# Mutating a minibinder against a Cohnella DUF309 protein

Target, a DUF309 domain-containing protein from Cohnella: MIAFNYPNEYIHYLAEYNGSRDYFECHEIMEEYWKENPDSELKTCWLVLIRIPVCLYHARRGNWAGAIKLMGKAVVEAEPDLFDKLGLDGKQLVKNLNQVLLDWKKSNVTYEDIELTITDPELLEAAKRRCQQLGYTWRINGLEAGDSIIHRHLTRDRSDVVLARAESAKRKALSREIPSKHNHP

Starting binder, 67 residues in three helices: MSVVEEFREKQGEIVRNKDDPDEMRKAMEELFEEFLDLAEETGQLTEEIVEEMINLVKEFLFMVNYL

Co-folded model of the target and the binder:
């Protein structure tokens, strides 16, 4: 393992991932870092680390079709040797992602946490310390996350056209709840 | 089955049957319009139902944006 100076954003990501289980926050932290570091040798790893919590977010909400589609992308993109450079067990991670994808395609699927096995003890200690500083218990079960975390996506505006149409429909619904003014002759 | 539950089921069909994010977004826009009409026709067009459908659209877009 190279003594890599892990970005504070990556340590924060791991603290949220293993602590709060706030997968929406995980994706925001890593996406911001990924955008700001376009020349990183590890760019594909950052992208996979964005996709994994997005997969889990959807799986936890029961959106299995979305979770499966996203996981399919993550599996194709994951390169184990690059994750080794990030202080993770890259071979185990790829194996876990492949198994998760197979399991999610079965009937009667249920949510389970995905382990990111941290092999560098300095990284593990840094992530645990950040988790403690943030007030989280390390490795809570993802199903124990509160409703505000599970529904965190509600503050993002990604589709102004659909949202504008939805706002018009909401105004129409309010109008409908007011009694109709006139009958036909 | 409620109009919201049927809407969510149809969103899943879009995800399973399409690979192109732009086609998914277009299909979602069309589905949303269809289901607003359905909610109105069946007397289910309320502020609460519209908000639930909007929340499901936001969830869908959160997924599509990361494909």
């Amino acid at each position: 393992m190279i003594a890599f100076n892990y970005p504070n954003e990556y340590i924060h990501y791991l603290a949220e991932y293993n602590g709060s289980r706030d997968y929406f926050e995980c994706h925001e932290i890593m996406e911001e870092y990924w955008k700001e570091n376009p020349d990183s040798e590890l760019k594909t790893c950052w992208l996979v680390l964005i996709r994994i919590p997005v997969c889990l977010y959807h799986a936890r909400r029961g959106n299995w079709a979305g979770a499966i589609k996203l996981m399919g992308k993550a599996v194709v993109e994951a390169e184990p040797d690059l994750f080794d450079k990030l202080g993770l067990d890259g071979k185990q991670l790829v194996k876990n992602l492949n198994q998760v994808l197979l399991d999610w395609k079965k009937s009667n699927v249920t949510y389970e946490d995905i382990e990111l096995t941290i092999t560098d003890p300095e990284l593990l200690e840094a992530a645990k310390r950040r988790c403690q500083q943030l007030g989280y218990t390390w490795r809570i079960n993802g199903l124990e996350a509160g409703d505000s975390i599970i529904h965190r996506h509600l503050t993002r505006d990604r589709s102004d056209v659909v949202l504008a149409r939805a706002e018009s429909a909401k105004r129409k619904a309010l109008s409908r709840e007011i009694p109709s003014k006139h009958n036909h002759p | 089955m409620s109009v919201v539950e049927e809407f969510r089921e149809k969103q899943g069909e879009i995800v399973r049957n399409k690979d192109d994010p732009d086609e998914m977004r277009k299909a979602m826009e069309e589905l949303f319009e269809e289901f607003l009409d359905l909610a109105e026709e069946t007397g289910q067009l309320t502020e609460e139902i519209v908000e639930e459908m909007i929340n499901l659209v936001k969830e869908f877009l959160f997924m599509v944006n990361y494909l």

The site was mostly helical. It included a pocket lined by target F24, H27, V54, Y57 and H58, a neighbouring patch around K69, and a helix running from V161 to R176. All structures and outcomes here were computed, not measured.

Each step mutated the best design so far. Mutated residues belong to the binder, and their contact partners to the target.

## Step 1: E40D/E59D/N65Q

E40 had formed salt bridges with target K172 and R176, and E59 had paired with R61 and leaned on H153. N65 had no regular partner. With E40D/E59D/N65Q in place, predicted binding was probably weaker than for the starting design.

Both aspartates kept their salt bridges, D59 hydrogen-bonded to H153, and Q65 stayed free. Shorter acids may have reached their partners less comfortably. The starting design stayed.

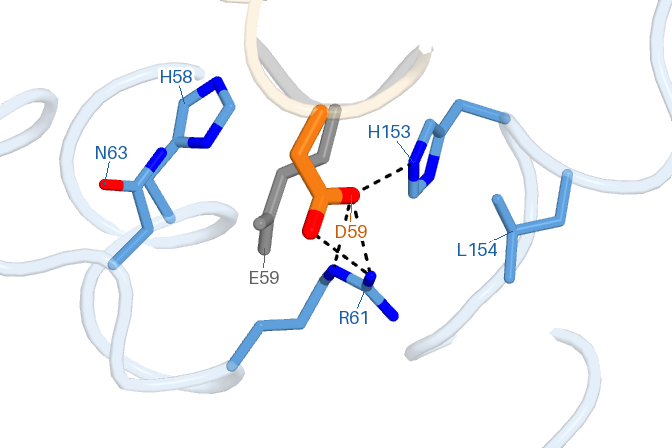
E59D near target R61 and H153, with the old side chain gray, the new one orange and target residues blue. Dashes in these pictures mark polar contacts in a single prediction; the text follows the consensus of the predictions, so the two can differ.

## Step 2: E33D/M63V/N65Q

E33 had paired with target R165, M63 had rested against H58, G66 and L70, and N65 was free. For E33D/M63V/N65Q, the model expected binding to rise.

D33 and V63 kept the same partners, Q65 grazed E31 and R156, and binder E59 gained a hydrogen bond to target N63. Compact valine may have suited the surface at G66 better than methionine, though no mutation was isolated. All three were carried forward.

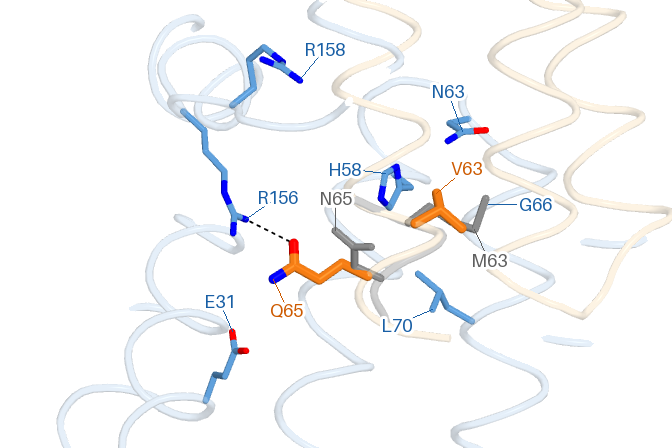
M63V and N65Q with target E31, H58, G66, L70 and R156.

## Step 3: E40Q/V57P/L67K

E40 had bridged to target K172 and R176, V57 had touched V162, and L67 had lain against K69, L70 and K73. Carrying E40Q/V57P/L67K, the binder was predicted to attach far less firmly.

No reliable complex emerged, so new contacts could not be read. Proline could have disrupted helix 3, while the other mutations removed an acid and added a lysine beside positive target residues. The variant was dropped.

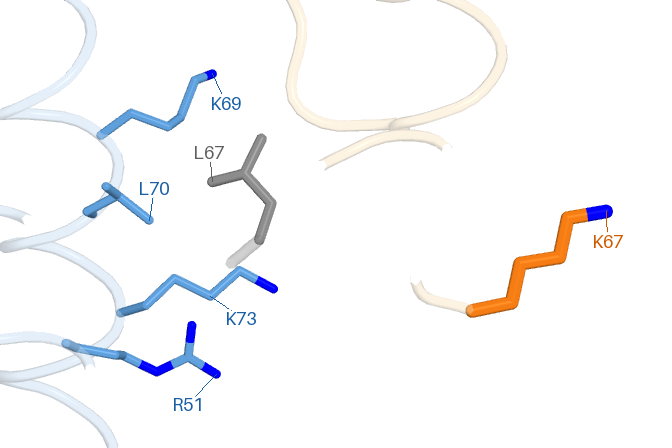
L67K laid onto the earlier design's pose, near target K69, L70 and K73.

## Step 4: L36Q/K58D/E59N

L36 had touched target A169, K58 had lain along L154 and L163, and E59 had bonded to R61 and N63. With L36Q/K58D/E59N in place, modelled binding was much weaker.

Q36 still reached A169, but D58 lost contact and N59 only brushed its neighbours. Losing the salt bridge and lysine's long, greasy stem plausibly both hurt. None was kept.

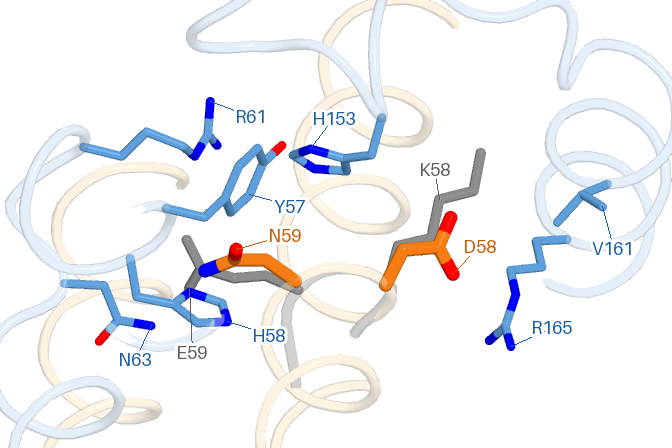
E59N and K58D with target R61, N63, H153 and V161.

## Step 5: R16E/E59D/Q65E

R16 had made a backbone hydrogen bond to target K69, E59 had engaged R61 and N63, and Q65 had skimmed E31 and R156. For R16E/E59D/Q65E, the model expected binding to hold.

E65 gained salt bridges to R156 and R158, D59 kept R61 but swapped N63 for H153, and E16 lost the backbone bond. Gains and losses may have cancelled. The step 2 design stayed.

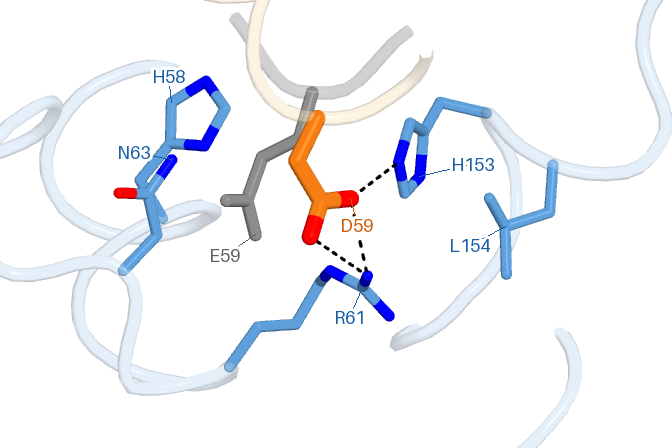
E59D among target H58, R61, N63 and H153.

## Step 6: R8K/R16E/Q65E

R8 had only grazed the target around R61, R16 had bonded to K69, and Q65 had been marginal. Carrying R8K/R16E/Q65E, the binder was predicted to attach about as firmly.

K8 found no partner, E16 again lost its bond, and E65 again paired with R156 and R158. Those salt bridges brought no net gain even with binder E59 intact, perhaps because exposed charges are already well served by water. Nothing was adopted.

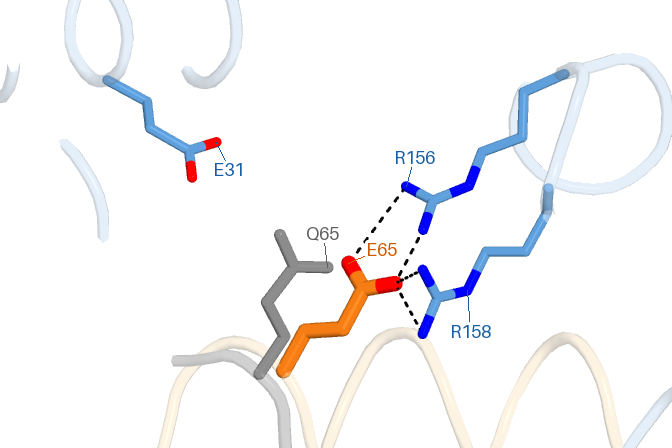
Q65E beside target E31, R156 and R158.

## Step 7: V15A/R16E/E59A

V15 had nestled against target A65 and K69, R16 had bonded to K69, and E59 had held R61 and N63. With V15A/R16E/E59A in place, predicted binding was far weaker.

A15 kept its backbone bond to K69 but no longer packed against it, E16 touched A65, and A59 made only a backbone bond to H58. Since R16E had appeared in two neutral variants, the alanines were the likelier culprits. The variant was discarded.

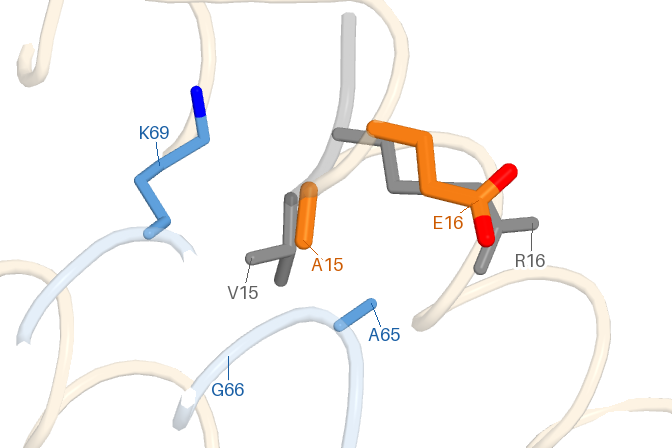
V15A and R16E near target A65, G66 and K69.

## Step 8: R8Q/F62V/Y66T

R8 had been peripheral, and F62 had filled the target's F24 pocket. Y66 had touched I50 and V54 and hydrogen-bonded to H27 and E31. For R8Q/F62V/Y66T, the model expected binding to fall sharply.

Q8 was free, V62 touched only H58, L154 and T155, and T66 was left with L70 and a backbone bond to R51. Small branched side chains apparently could not replace the rings. None was retained.

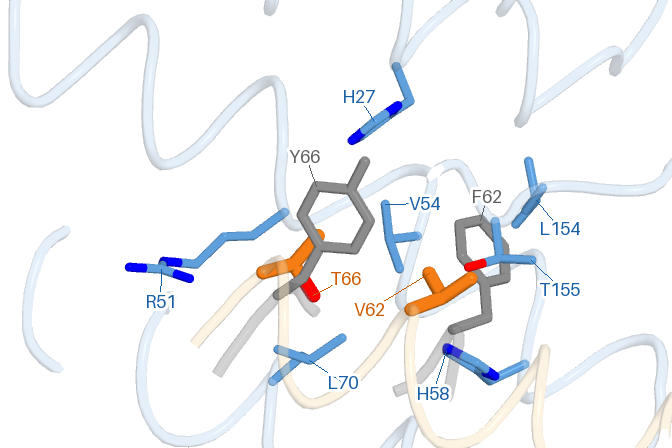
Y66T and F62V with target H27, R51, V54, H58 and L70.

## Step 9: E29L/V50I/F60N

E29 had touched target V162, V50 had rested on K170, and F60 had lacked a consistent partner. Carrying E29L/V50I/F60N, the binder was predicted to attach more firmly.

L29 lay against V161 and R165, with a backbone bond to R165. I50 stayed on K170, and N60 hydrogen-bonded to target N63. Leucine plausibly suited the valine and the arginine's stem, while asparagine put an idle position to use. The credit could not be divided, and all three were carried forward.

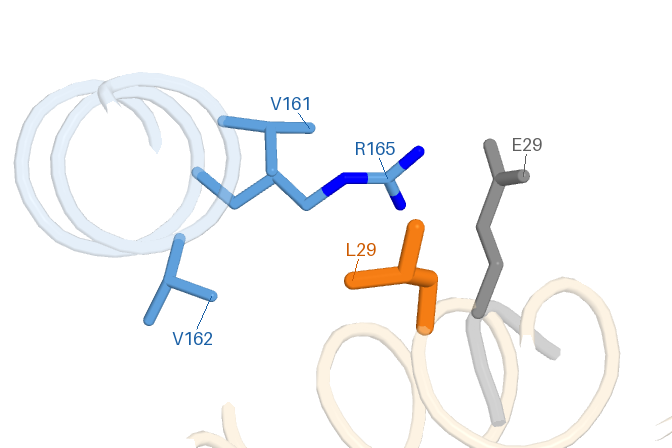
E29L beside target V161, V162 and R165.

## Step 10: F32S/D33N/E59H

F32 had covered target V162 and R165, D33 had paired with R165, and E59 with R61. With F32S/D33N/E59H in place, computed binding was much weaker.

S32 lost contact, N33 moved to A164, and H59 hydrogen-bonded to Y57 and R61. Those bonds seemingly could not repay the lost ring and salt bridges, even with binder D37 now reaching R165. The step 9 design stayed.

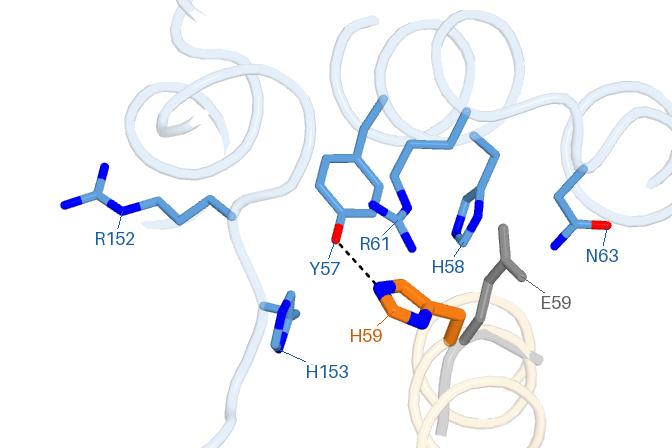
E59H near target Y57, R61, N63 and H153.

## Step 11: K18H/E40D/E59D

K18 had bonded to target K69 through its backbone, and E40 had met A173 and R176. E59 had paired with R61 while touching N63 and H153. For K18H/E40D/E59D, the model expected binding to fall.

H18 and D40 kept their contacts, but D59 retained only its salt bridge, and binder N55 lost hydrogen bonds to R61 and H153. Glutamate's length may have helped here, although E59D had been tolerated in step 5. The variant was dropped.

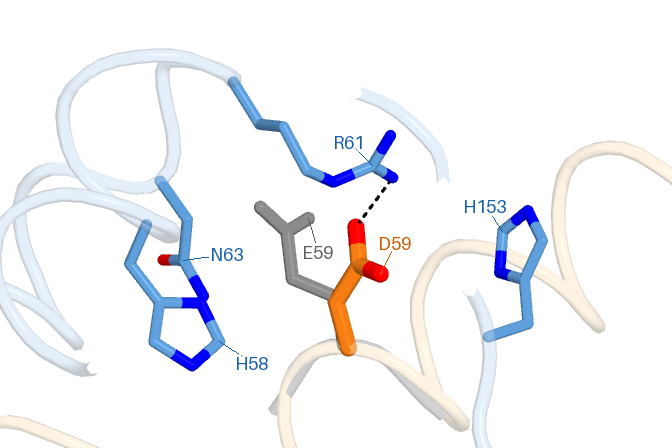
E59D with target H58, R61, N63 and H153.

## Step 12: V15Q/L45F/L67Y

V15 had sat against target A65 and K69, L45 had skimmed the helix around K170, and L67 had touched K69. Carrying V15Q/L45F/L67Y, the binder was predicted to attach far less firmly.

F45 settled onto A169, K170 and A173, and Y67 added L70 and K73. Q15 bonded to G66 but stopped packing against K69, and binder R16 lost its bond there. Extra contacts did not help, possibly because the K69 patch was disturbed. None was kept.

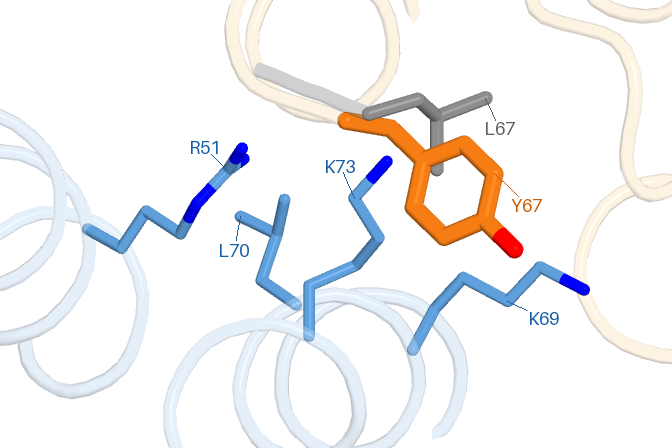
L67Y beside target K69, L70 and K73.

## Step 13: D19Y/E47D/V63I

D19 had paired with target K69, E47 with K170, and V63 had fitted against H58, G66 and L70. With D19Y/E47D/V63I in place, predicted binding was far weaker.

Y19 touched K69 without a salt bridge, D47 kept its pairing, and I63 lost L70. The missing charge or crowding near G66 could have been responsible. The variant was set aside.

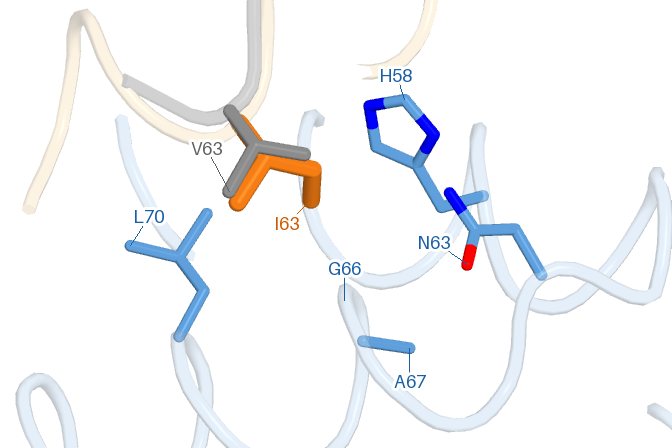
V63I among target H58, G66 and L70.

## Step 14: D33Y/E59S/Y66S

D33 had paired with target R165, E59 with R61, and Y66 had hydrogen-bonded to H27 and E31. For D33Y/E59S/Y66S, the model expected binding to drop.

Y33 touched R165 without a charge, S59 made only glancing contact, and S66 kept just L70 and the R51 backbone bond. Each lost polar interactions, so any could have contributed. None was adopted.

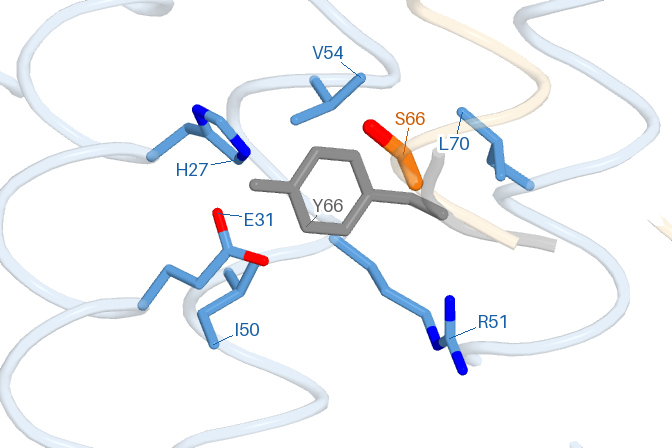
Y66S with target H27, E31, I50, V54 and L70.

## Step 15: R16Q/R25K/L67V

R16 had bonded to target K69, R25 had grazed V161, and L67 had touched K69. Carrying R16Q/R25K/L67V, the binder was predicted to attach about as firmly.

Q16 lost its bond, K25 was free, and V67 traded K69 for a backbone bond to K73. These edge positions seemed tolerant of modest changes. The best design so far stayed.

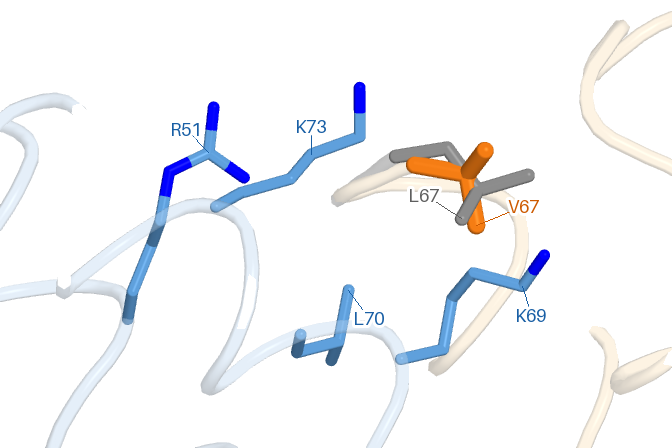
L67V near target K69, L70 and K73.

## Step 16: D19E/L29A/F32Y

D19 had paired with target K69, L29 had touched V161 and R165, and F32 had covered V162 and R165. With D19E/L29A/F32Y in place, modelled binding was weaker.

E19 kept the salt bridge, but A29 lost V161 and Y32 shifted to A169. Poorer coverage of the target's valines was a likely cause. The variant was discarded.

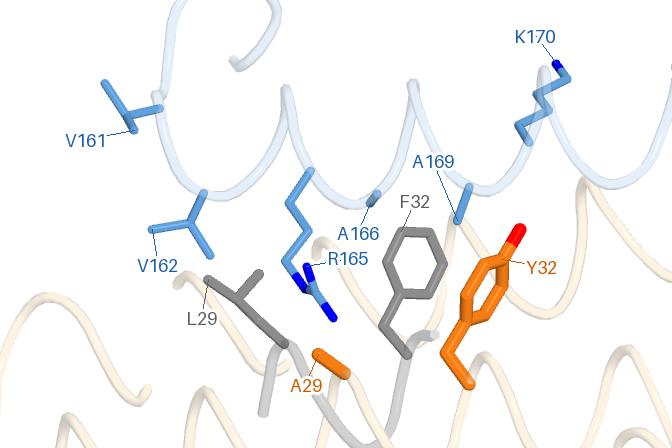
F32Y and L29A along target V161, V162, R165 and A169.

## Step 17: V15D/L29Y/F62M

V15 had touched target A65 and K69, L29 had met V161 and R165, and F62 had occupied the pocket. For V15D/L29Y/F62M, the model expected binding to fall steeply.

D15 lost its packing against K69, Y29 lost the R165 backbone bond, and M62 stayed in the pocket but missed H58. A charge beside A65 or the missing ring may have been costly, though these small contact changes did not fully explain the fall. None was kept.

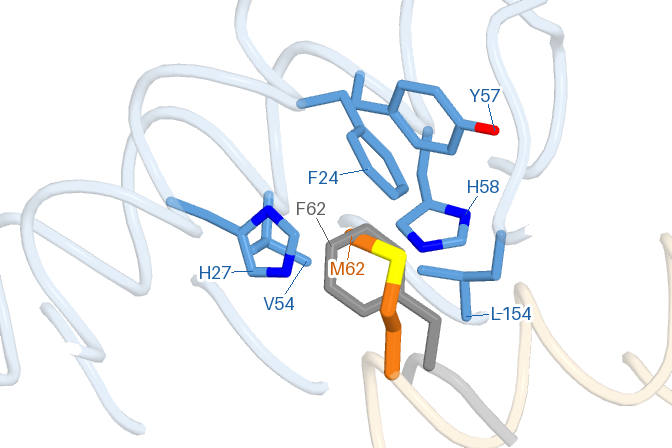
F62M among target F24, H27, V54, Y57 and H58.

## The final design

The best design overall came from step 9 and carried E29L/E33D/V50I/F60N/M63V/N65Q. Its modelled interface was confident, and it was predicted to bind far better than the start.

Final sequence: MSVVEEFREKQGEIVRNKDDPDEMRKAMLELFDEFLDLAEETGQLTEEIIEEMINLVKENLFVVQYL

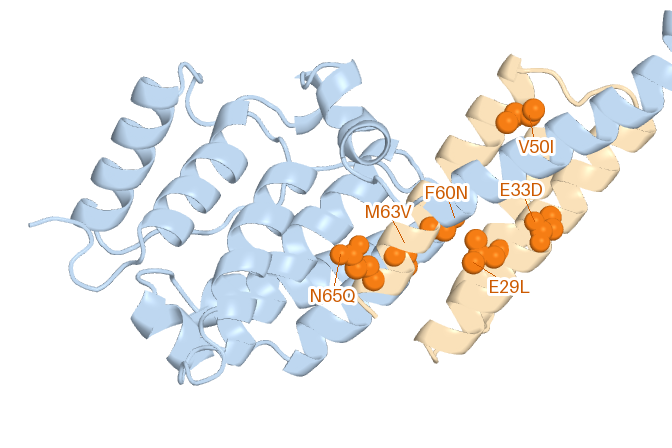
The final complex, with the target pale blue, the binder pale orange and side chains that differ from the start as orange spheres.

## What this target wants

Mutations came in threes, so single-position preferences are inferences. On helix 3, the predictions favored aromatic F62 in the target pocket, Y66 bonding to target H27 and E31, and compact V63 against target G66. They also favored a long side chain at 58, glutamate at 59 facing target R61, and N60 beside target N63.

On helix 2, they favored hydrophobic L29, F32 and L36 along target V161 to A169, with acids at 33 and 40 for target R165 and R176. Around target K69, they favored valine at 15, whose every replacement came in a far poorer variant, and an acid at 19.

Binder positions 8, 16, 25 and 65 looked forgiving. The predictions argued against shrinking the aromatic anchors, neutralizing the paired acids, putting proline in helix 3, or assuming that more contacts mean tighter binding.